The surface that this nanobody came to cover on LptC, a lipopolysaccharide export protein from Pasteurellaceae, combined short helical segments, loops and several β-strands. It offered aromatic and aliphatic side chains among polar ones.

Target sequence: MALSDKIEHYTVNEQTLFTAPLVYLYPTTSNEKEQNPNQNVDFFSTQNWKLSANQARLTKDQILYLEGNVVVQSLTSDSRLQRIETESAVVNLKTQDMTSETQVKIKGKNFSSTGLKLVGNLRQQVATLKEQVKTYYEVSKQ

Starting nanobody: QVQLVESGGGLVQAGGSLRLSCAASGSVLFISGWGWYRQAPGKQRELVAAINNNDRIKYADSVKGRFTLSRDNAKNTVYLQMNSLKPEDTAVYYCNVGAGLSYWGQGTQVTVSS

Structure prediction before any mutation:
Amino acid sequence: MALSDKIEHYTVNEQTLFTAPLVYLYPTTSNEKEQNPNQNVDFFSTQNWKLSANQARLTKDQILYLEGNVVVQSLTSDSRLQRIETESAVVNLKTQDMTSETQVKIKGKNFSSTGLKLVGNLRQQVATLKEQVKTYYEVSKQ
Amino acid sequence: QVQLVESGGGLVQAGGSLRLSCAASGSVLFISGWGWYRQAPGKQRELVAAINNNDRIKYADSVKGRFTLSRDNAKNTVYLQMNSLKPEDTAVYYCNVGAGLSYWGQGTQVTVSS
């Protein structure tokens, strides 16, 4: 589901432009179980995501290009991965693969990290920052 | 992109213990969830123990009370402590980062003799 202040569709390249988009991503669990012998997709893929940015461009192949104040926010309060912030990102809405070539800030339950060149997957909740990585762990109990 | 290396397997007598390790290599920032799987000859690969992004852990019924999963997030490493081992625990053990869709290691052999 997507909300936006303005939607423009361009027929020549079949792209849709969104101003101030808000996109909700849900787990994809039903048909993937047919191929999965471990029956555990629901256990791992419980997280809902909210994506926001200043602008987005959606292609016919379901590739979402996000620009300006990109925020990827977990809607599950007790999640280890809570928030990703960057200035530019590409999300494949079918696979939930995400990349960013700019600086990325990641906030988790007990850590934060910064770096460049994110490659990850929101559904499987795996991520790599390839350059200039700094990670800080927080001690929340004392 | 993510390479997983299992270790800690071997030959052990029934009633013995082993501790398996799985480490992610490369420039991986974090891994939210882990699964340990095993496959005996002629059988399908099955989930043994898993931890998800919410730090919830589950075990297969056949290993509850004997196996303990833990992880070290700073080292991107997951462990499986296997106690009171039985011959039916003999299998190749694999780790995975997620629902078992991709990112598999080569596995480590566990052999439990009677």
């Amino acid at each position: 589901m997507a909300l936006s202040d303005k939607i423009e569709h361009y027929t020549v390249n079949e792209q849709t432009l969104f101003t101030a988009p808000l996109v909700y991503l849900y787990p994809t669990t039903s048909n993937e179980k047919e191929q999965n012998p471990n029956q555990n997709v629901d256990f791992f893929s419980t997280q809902n995501w909210k994506l926001s940015a200043n602008q987005a461009r959606l292609t016919k192949d379901q590739i979402l290009y996000l620009e300006g104040n990109v925020v990827v926010q977990s809607l599950t309060s007790d999640s280890r991965l809570q928030r990703i912030e960057t200035e530019s990102a590409v999300v494949n809405l079918k696979t939930q693969d995400m990349t960013s070539e700019t600086q990325v800030k990641i906030k988790g339950k007990n850590f934060s990290s910064t770096g460049l060149k994110l490659v990850g997957n929101l559904r499987q909740q795996v991520a790599t920052l390839k350059e200039q990585v700094k990670t800080y762990y927080e001690v929340s109990k004392q | 992109q993510v390479q997983l290396v299992e270790s800690g397997g071997g030959l052990v007598q029934a009633g013995g213990s082993l501790r398996l390790s799985c480490a992610a290599s490369g420039s991986v920032l974090f891994i939210s969830g882990w699964g340990w799987y095993r496959q005996a000859p002629g059988k399908q690969r099955e989930l043994v123990a898993a931890i998800n992004n919410n730090d919830r852990i589950k075990y297969a019924d056949s290993v509850k009370g004997r196996f303990t999963l833990s992880r070290d997030n700073a080292k991107n490493t997951v462990y499986l402590q296997m106690n009171s081992l039985k011959p039916e625990d003999t299998a190749v053990y694999y780790c995975n980062v997620g629902a078992g869709l991709s990112y598999w290691g080569q596995g480590t052999q566990v052999t439990v003799s009677s």

Residues are numbered sequentially along each chain, not by an antibody scheme. All structures and outcomes here were computed, and real binding may differ. Each trial mutated the template, meaning the best nanobody so far, and was judged against it.

## Trial 1: I57W/K58Y

With I57W/K58Y, predicted affinity fell. The mutations put two large aromatic residues into CDR2 and removed a positive charge. Neither the starting nanobody nor the variant could be placed reliably on the target, so no contact explained the decline.

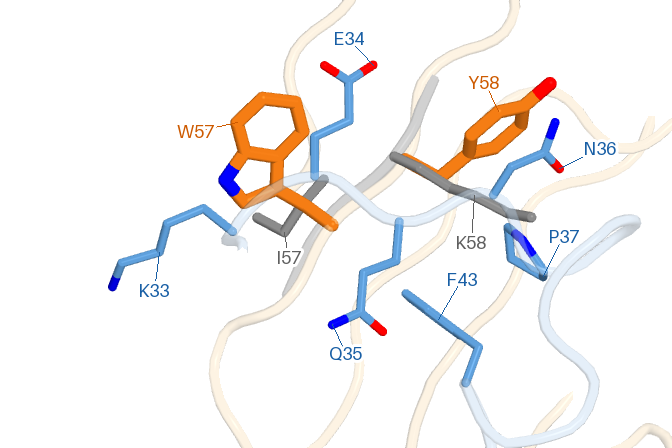
I57W/K58Y near target Gln35, Asn36 and Phe43, with the old binder laid onto the new pose, old side chains gray, new ones orange and target residues blue. Only one of the repeated predictions is pictured each time, with dashes for its possible hydrogen bonds; a bond that most other predictions lack is treated as absent in the text.

## Trial 2: S32N

S32N was predicted to be neutral. Exchanging a hydroxyl for a larger amide in CDR1 left the binding mode uncertain, and the starting sequence remained the template.

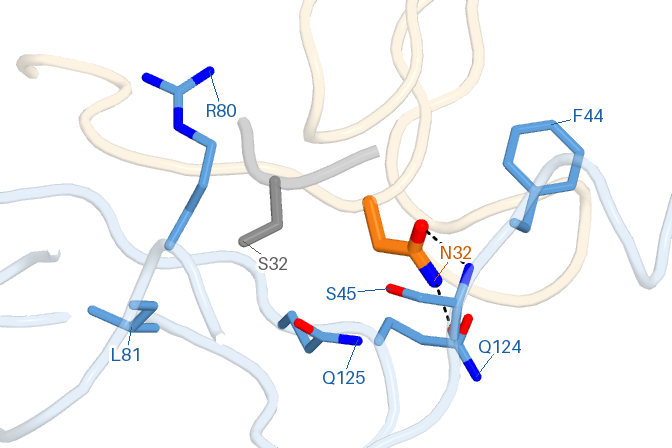
S32N near target Phe44, Arg80, Leu81 and Gln125.

## Trial 3: I51V/N52Y

The I51V/N52Y variant was predicted to bind worse. It shortened one CDR2 side chain and gave its neighbor a ring, but with no dependable structure before or after, the cause stayed open.

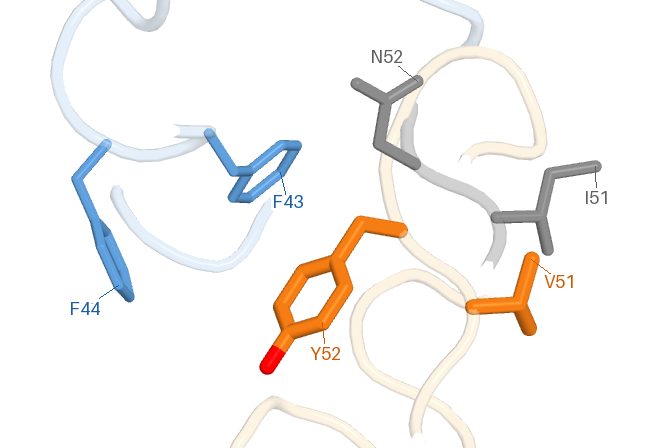
I51V/N52Y beside target Phe43 and Phe44.

## Trial 4: S32G

S32G was predicted to boost binding, and the variant became the template. A defined binding mode emerged, in which the backbone of binder Gly32 hydrogen-bonded to that of target Gln125. Glycine has no side chain and adopts conformations that are difficult for other residues. Either property may have let CDR1 approach the target as it could not with serine or asparagine.

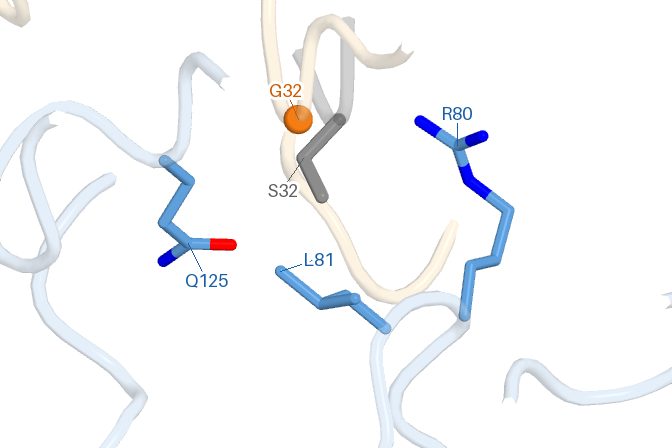
S32G with target Arg80, Leu81 and Gln125.

## Trial 5: L29G/F30H/N53D

L29G/F30H/N53D made predicted affinity fall sharply, and the binding mode became uncertain. In the template, Leu29 had packed against target Ile106, Ser113 and Leu129, and Phe30 against target Arg80, Leu81 and Gln125. Binder Asn53 had hydrogen-bonded to target Ser79 and Gln125. Stripping hydrophobic surface from CDR1 was a plausible cause, although the new charge in CDR2 could also have contributed.

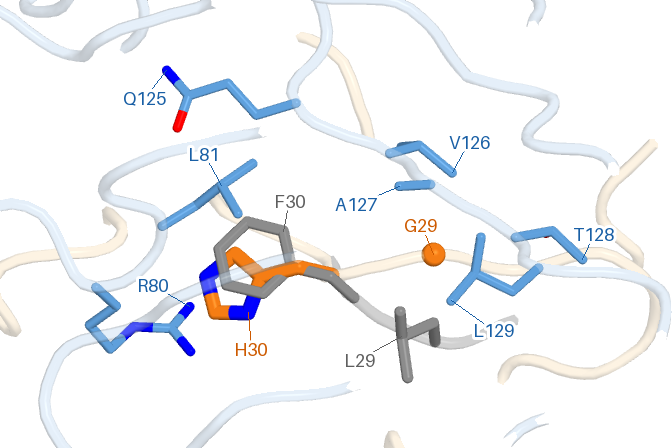
L29G/F30H laid onto the template's pose, near target Arg80, Leu81, Ala127 and Leu129.

## Trial 6: D55S/K58H

D55S/K58H was predicted to be deleterious. Binder Asp55 had rested against target Arg80, which serine only grazed. Binder His58 kept the lysine's packing with target Phe43 but lacked its hydrogen bond to target Asn40. Losing that bond, or the negative charge beside an arginine, may have accounted for the result.

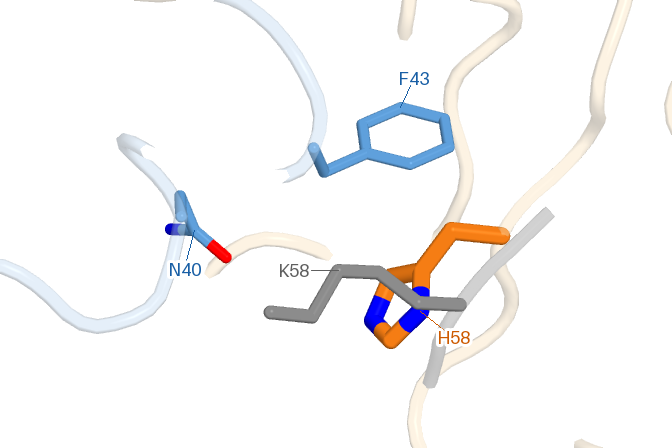
K58H beside target Asn40 and Phe43.

## Trial 7: G32Q/N53D/G98Y

The triple mutant G32Q/N53D/G98Y was predicted to bind far worse and could not be positioned with confidence. Binder Gly32 and Asn53 had both hydrogen-bonded to target Gln125, while Gly98 in CDR3 had brushed target Gln124. Large side chains in place of two glycines may have crowded this region, but no mutation could be blamed alone.

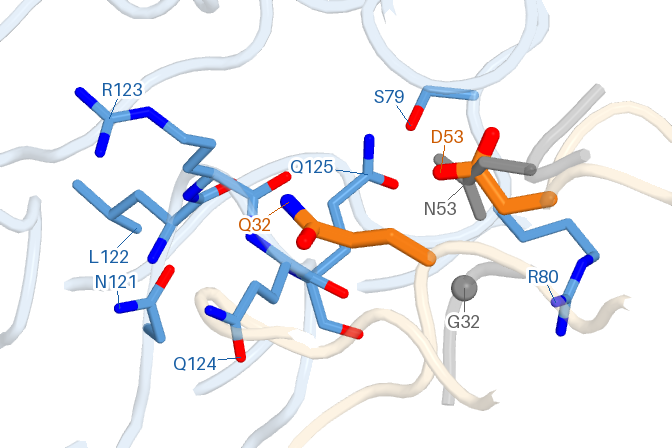
G32Q/N53D laid onto the template's pose, near target Ser79, Arg80, Gln124 and Gln125.

## Trial 8: N52L

N52L was predicted to diminish binding greatly. Binder Asn52 had both packed against target Phe43 and hydrogen-bonded to its backbone; with leucine, no reliable complex remained. Leucine resembles asparagine in size, but its side chain cannot form hydrogen bonds. This single mutation therefore suggested that the position needed a polar group despite its aromatic surroundings.

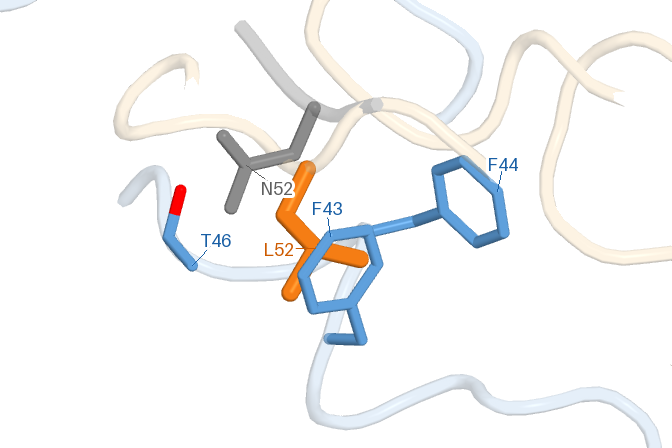
N52L laid onto the template's pose, near target Phe43, Phe44 and Thr46.

## Trial 9: F30M/D55N

After F30M/D55N, predicted affinity fell steeply and the nanobody's placement was in doubt. Both original residues had contacted target Arg80. Flexible methionine may have substituted poorly for a flat ring, and asparagine removed a charge that could have complemented the arginine.

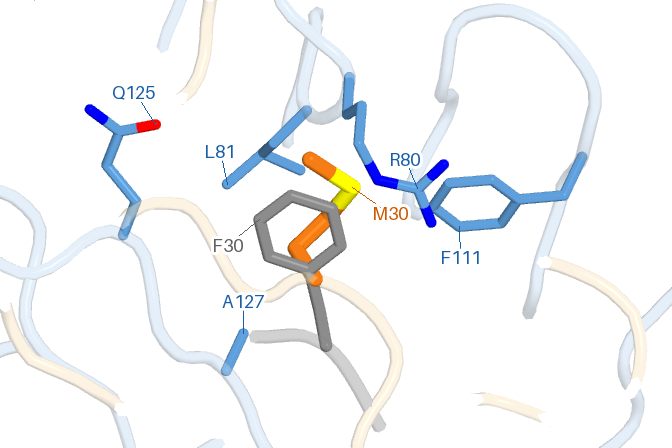
F30M among target Arg80, Leu81, Phe111, Gln125 and Ala127.

## Trial 10: A50S/N52F/A99E

A50S/N52F/A99E was predicted to be strongly deleterious, leaving no trustworthy binding mode. All three binder positions had packed against target Phe43, Phe44 or both. Serine and glutamate would suit those rings less well than alanine, while phenylalanine could not replace the hydrogen bond of binder Asn52. Any of these changes might have contributed.

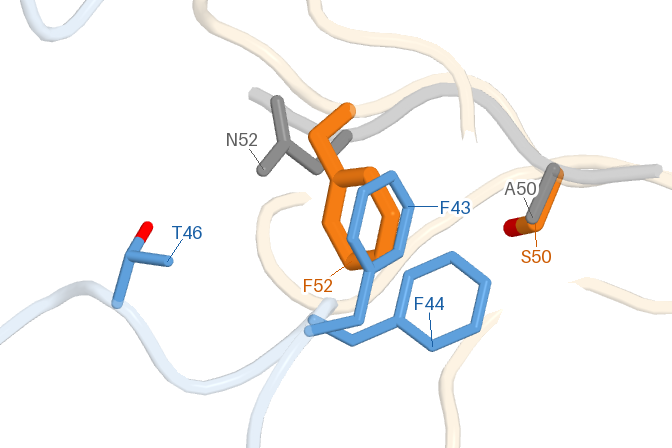
A50S/N52F laid onto the template's pose, near target Phe43, Phe44 and Thr46.

## Trial 11: A99G/L101K

With A99G/L101K, predicted affinity rose, and both CDR3 mutations were carried forward. Binder residue 99 traded packing against target Phe44 for a backbone hydrogen bond to target Gln39. Binder Leu101 had leaned on target Asn36, whereas lysine only skimmed Gln39.

Elsewhere, binder Tyr37 gained a hydrogen bond to the backbone of target Gln39, and binder Ser102 lost one to target Gln124. The new bonds around Gln39 plausibly outweighed the losses, though the two mutations were not separated.

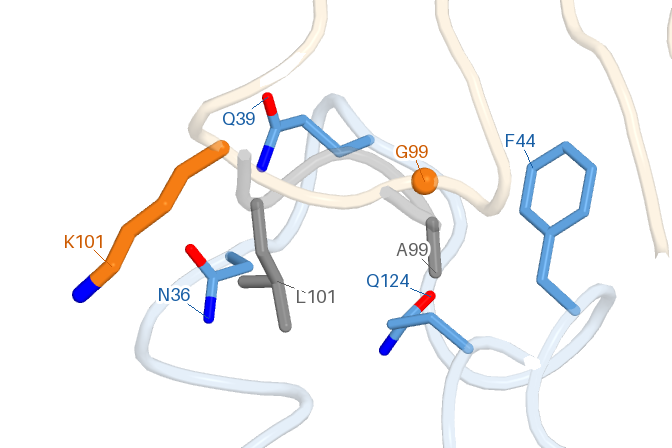
A99G/L101K with target Asn36, Gln39, Phe44 and Gln124.

## Trial 12: F30I/I31D/N52I

F30I/I31D/N52I was predicted to diminish binding severely, and the complex lost its defined arrangement. The ring of binder Phe30, which by now also reached target Phe111, was gone, as was the hydrogen-bonding amide of binder Asn52. Binder Ile31 had bonded to target Arg80 through its backbone, so its replacement was harder to interpret.

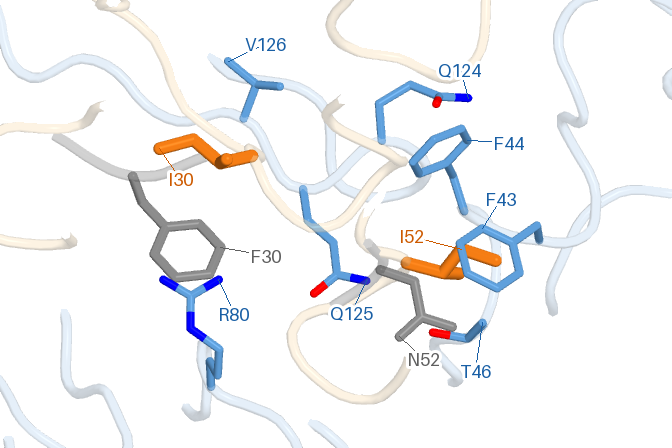
F30I/N52I laid onto the template's pose, near target Phe43, Phe44, Arg80 and Gln125.

## Trial 13: G35L

The G35L variant was predicted to bind worse. Binder Gly35 had scarcely reached target Phe44, and leucine packed against both that ring and target Asn40. However, binder Ile31 and Gly32 lost their backbone hydrogen bonds to target Arg80, and binder Tyr37 lost its bond to target Gln39. The added bulk apparently shifted the nanobody, gaining local packing at the expense of contacts elsewhere.

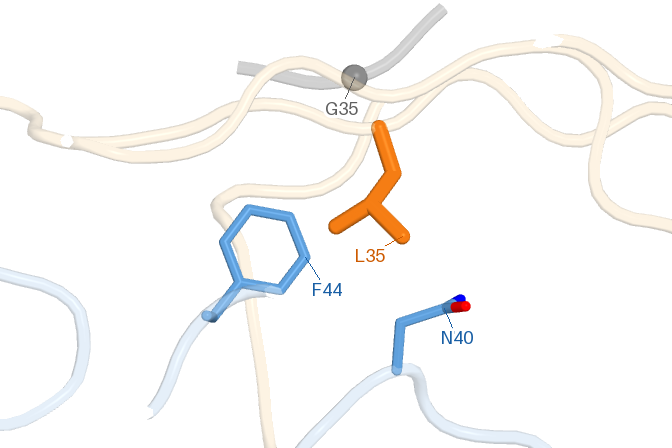
G35L beside target Asn40 and Phe44.

## Trial 14: L29I/N52H/N53Q

L29I/N52H/N53Q was predicted to be beneficial and entered the template. Binder Ile29 kept the leucine's packing with target Ile106 and Leu129 and its backbone bond to target Ala127. It also packed against Ala127, in place of target Ser113 and Thr135.

In CDR2, His52 stayed against target Phe43 and Phe44 but hydrogen-bonded to target Thr46 instead of the Phe43 backbone, consistent with a need for polarity there. Binder Gln53 lay against target Ser79 and Gln125, exchanging hydrogen bonds to them for one to the backbone of target Arg80.

Binder Ser27 also gained a backbone bond to target Leu129, and binder Asn54 a hydrogen bond to target Asp78, while binder Arg71 stopped packing against target Arg80. The gain could be credited only to the mutations together.

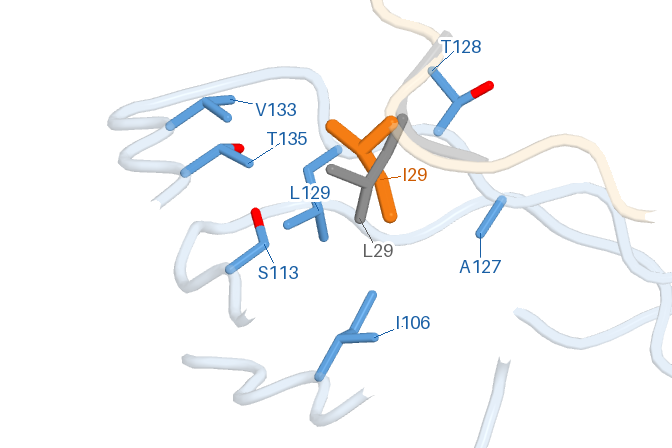
L29I among target Ile106, Ser113, Ala127, Leu129 and Thr135.

## Trial 15: G99S

G99S caused predicted affinity to fall. Serine packed against target Val41 and Phe44, and binder Lys101 gained a salt bridge with target Glu32. Yet target Gln39 lost its hydrogen bonds to binder residue 99 and Tyr37, along with its packing against binder Trp104. Glycine probably permitted a CDR3 shape that sustained these contacts.

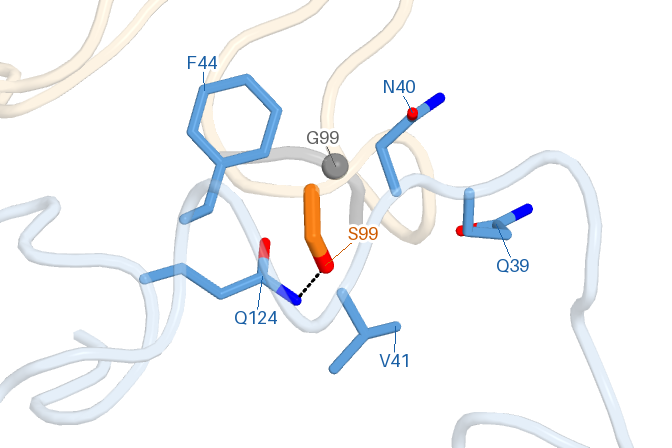
G99S near target Gln39, Val41 and Phe44.

## Trial 16: V28D

V28D was predicted to diminish binding. Binder Val28 had made only glancing contact with target Ala127 and Thr128. Aspartate packed against target Val133 and took over the backbone bond to target Leu129 from binder Ser27. Meanwhile, binder Ile29 lost its packing with target Ile106 and its backbone bond to Ala127, suggesting that CDR1 had slipped along the target strand.

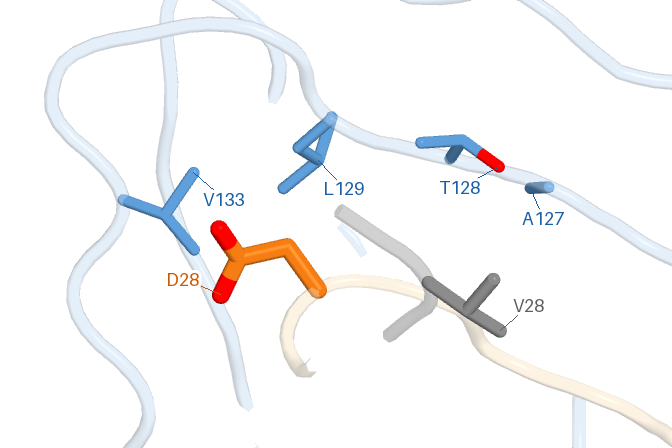
V28D with target Ala127, Thr128, Leu129 and Val133.

## Trial 17: F30L/G98V

The F30L/G98V variant was predicted to bind much worse, and its contacts could not be assigned. Leucine may have failed to fill the space of binder Phe30 beside target Leu81 and Phe111. Alternatively, branched valine may have strained CDR3 where glycine had lightly touched target Phe44 and Gln124.

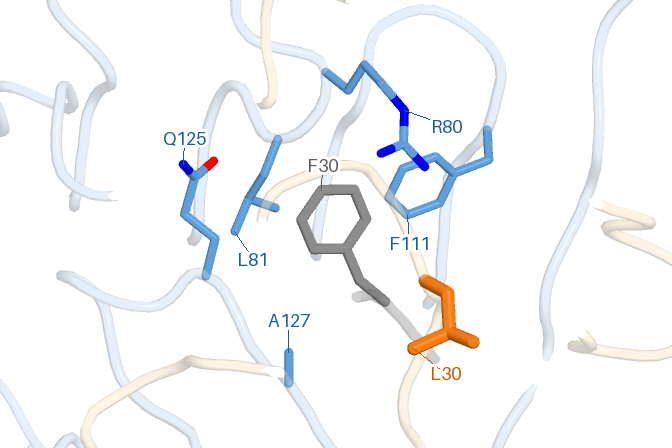
F30L laid onto the template's pose, among target Arg80, Leu81, Phe111 and Gln125.

## Trial 18: I29L/A50Q

I29L/A50Q was predicted to be highly deleterious, with no dependable placement on the target. Binder Ile29 had packed against target Ile106, Ala127 and Leu129, but leucine had served there in earlier templates. Suspicion thus fell, without proof, on binder Gln50, a long polar residue where alanine had fitted against target Phe43 and Phe44.

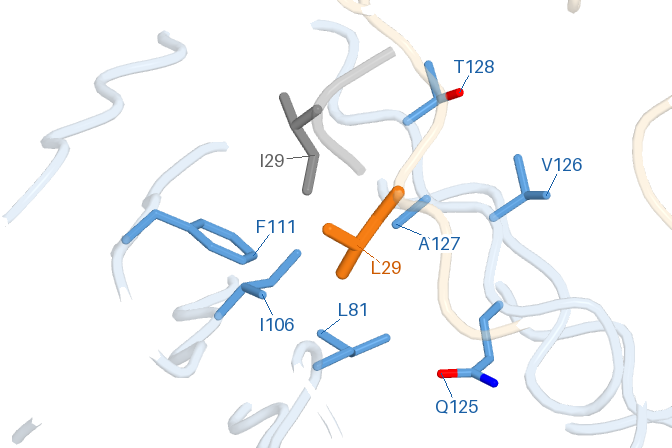
I29L laid onto the template's pose, near target Leu81, Ile106, Phe111 and Ala127.

## The resulting interface

The best design carried L29I/S32G/N52H/N53Q/A99G/L101K. It was predicted to bind far better than the starting nanobody, although its interface was modelled with only moderate confidence.

Final nanobody: QVQLVESGGGLVQAGGSLRLSCAASGSVIFIGGWGWYRQAPGKQRELVAAIHQNDRIKYADSVKGRFTLSRDNAKNTVYLQMNSLKPEDTAVYYCNVGGGKSYWGQGTQVTVSS

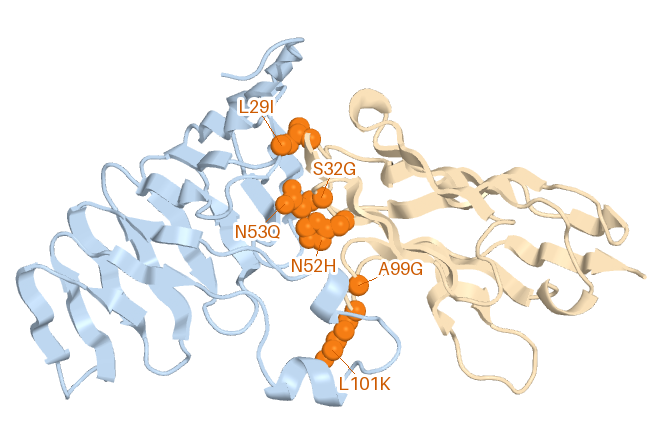
The final complex, with the target pale blue, the binder pale orange and side chains that differ from the start as orange spheres.

The predictions favored a CDR1 whose backbone paired with target Gln125, Ala127 and Leu129. This went with an aliphatic side chain at binder position 29, phenylalanine at 30 and glycine at 32. Every variant lacking Phe30 was predicted to bind far worse, though each carried other mutations too.

Against target Phe43 and Phe44, they favored a small alanine at binder position 50 and a compact side chain at 52 able both to pack and to hydrogen-bond, such as asparagine or histidine. Polar residues at binder positions 53 and 54 suited the target loop from Asp78 to Arg80. Glycine at binder position 99, together with framework Tyr37 and Trp104, held target Gln39.

The predictions argued against purely hydrophobic side chains at binder position 52, aspartate at 28, and added bulk at glycines 35 and 99, and possibly 32 and 98. On this surface, new side-chain contacts were a poor trade when they displaced hydrogen bonds involving the backbone.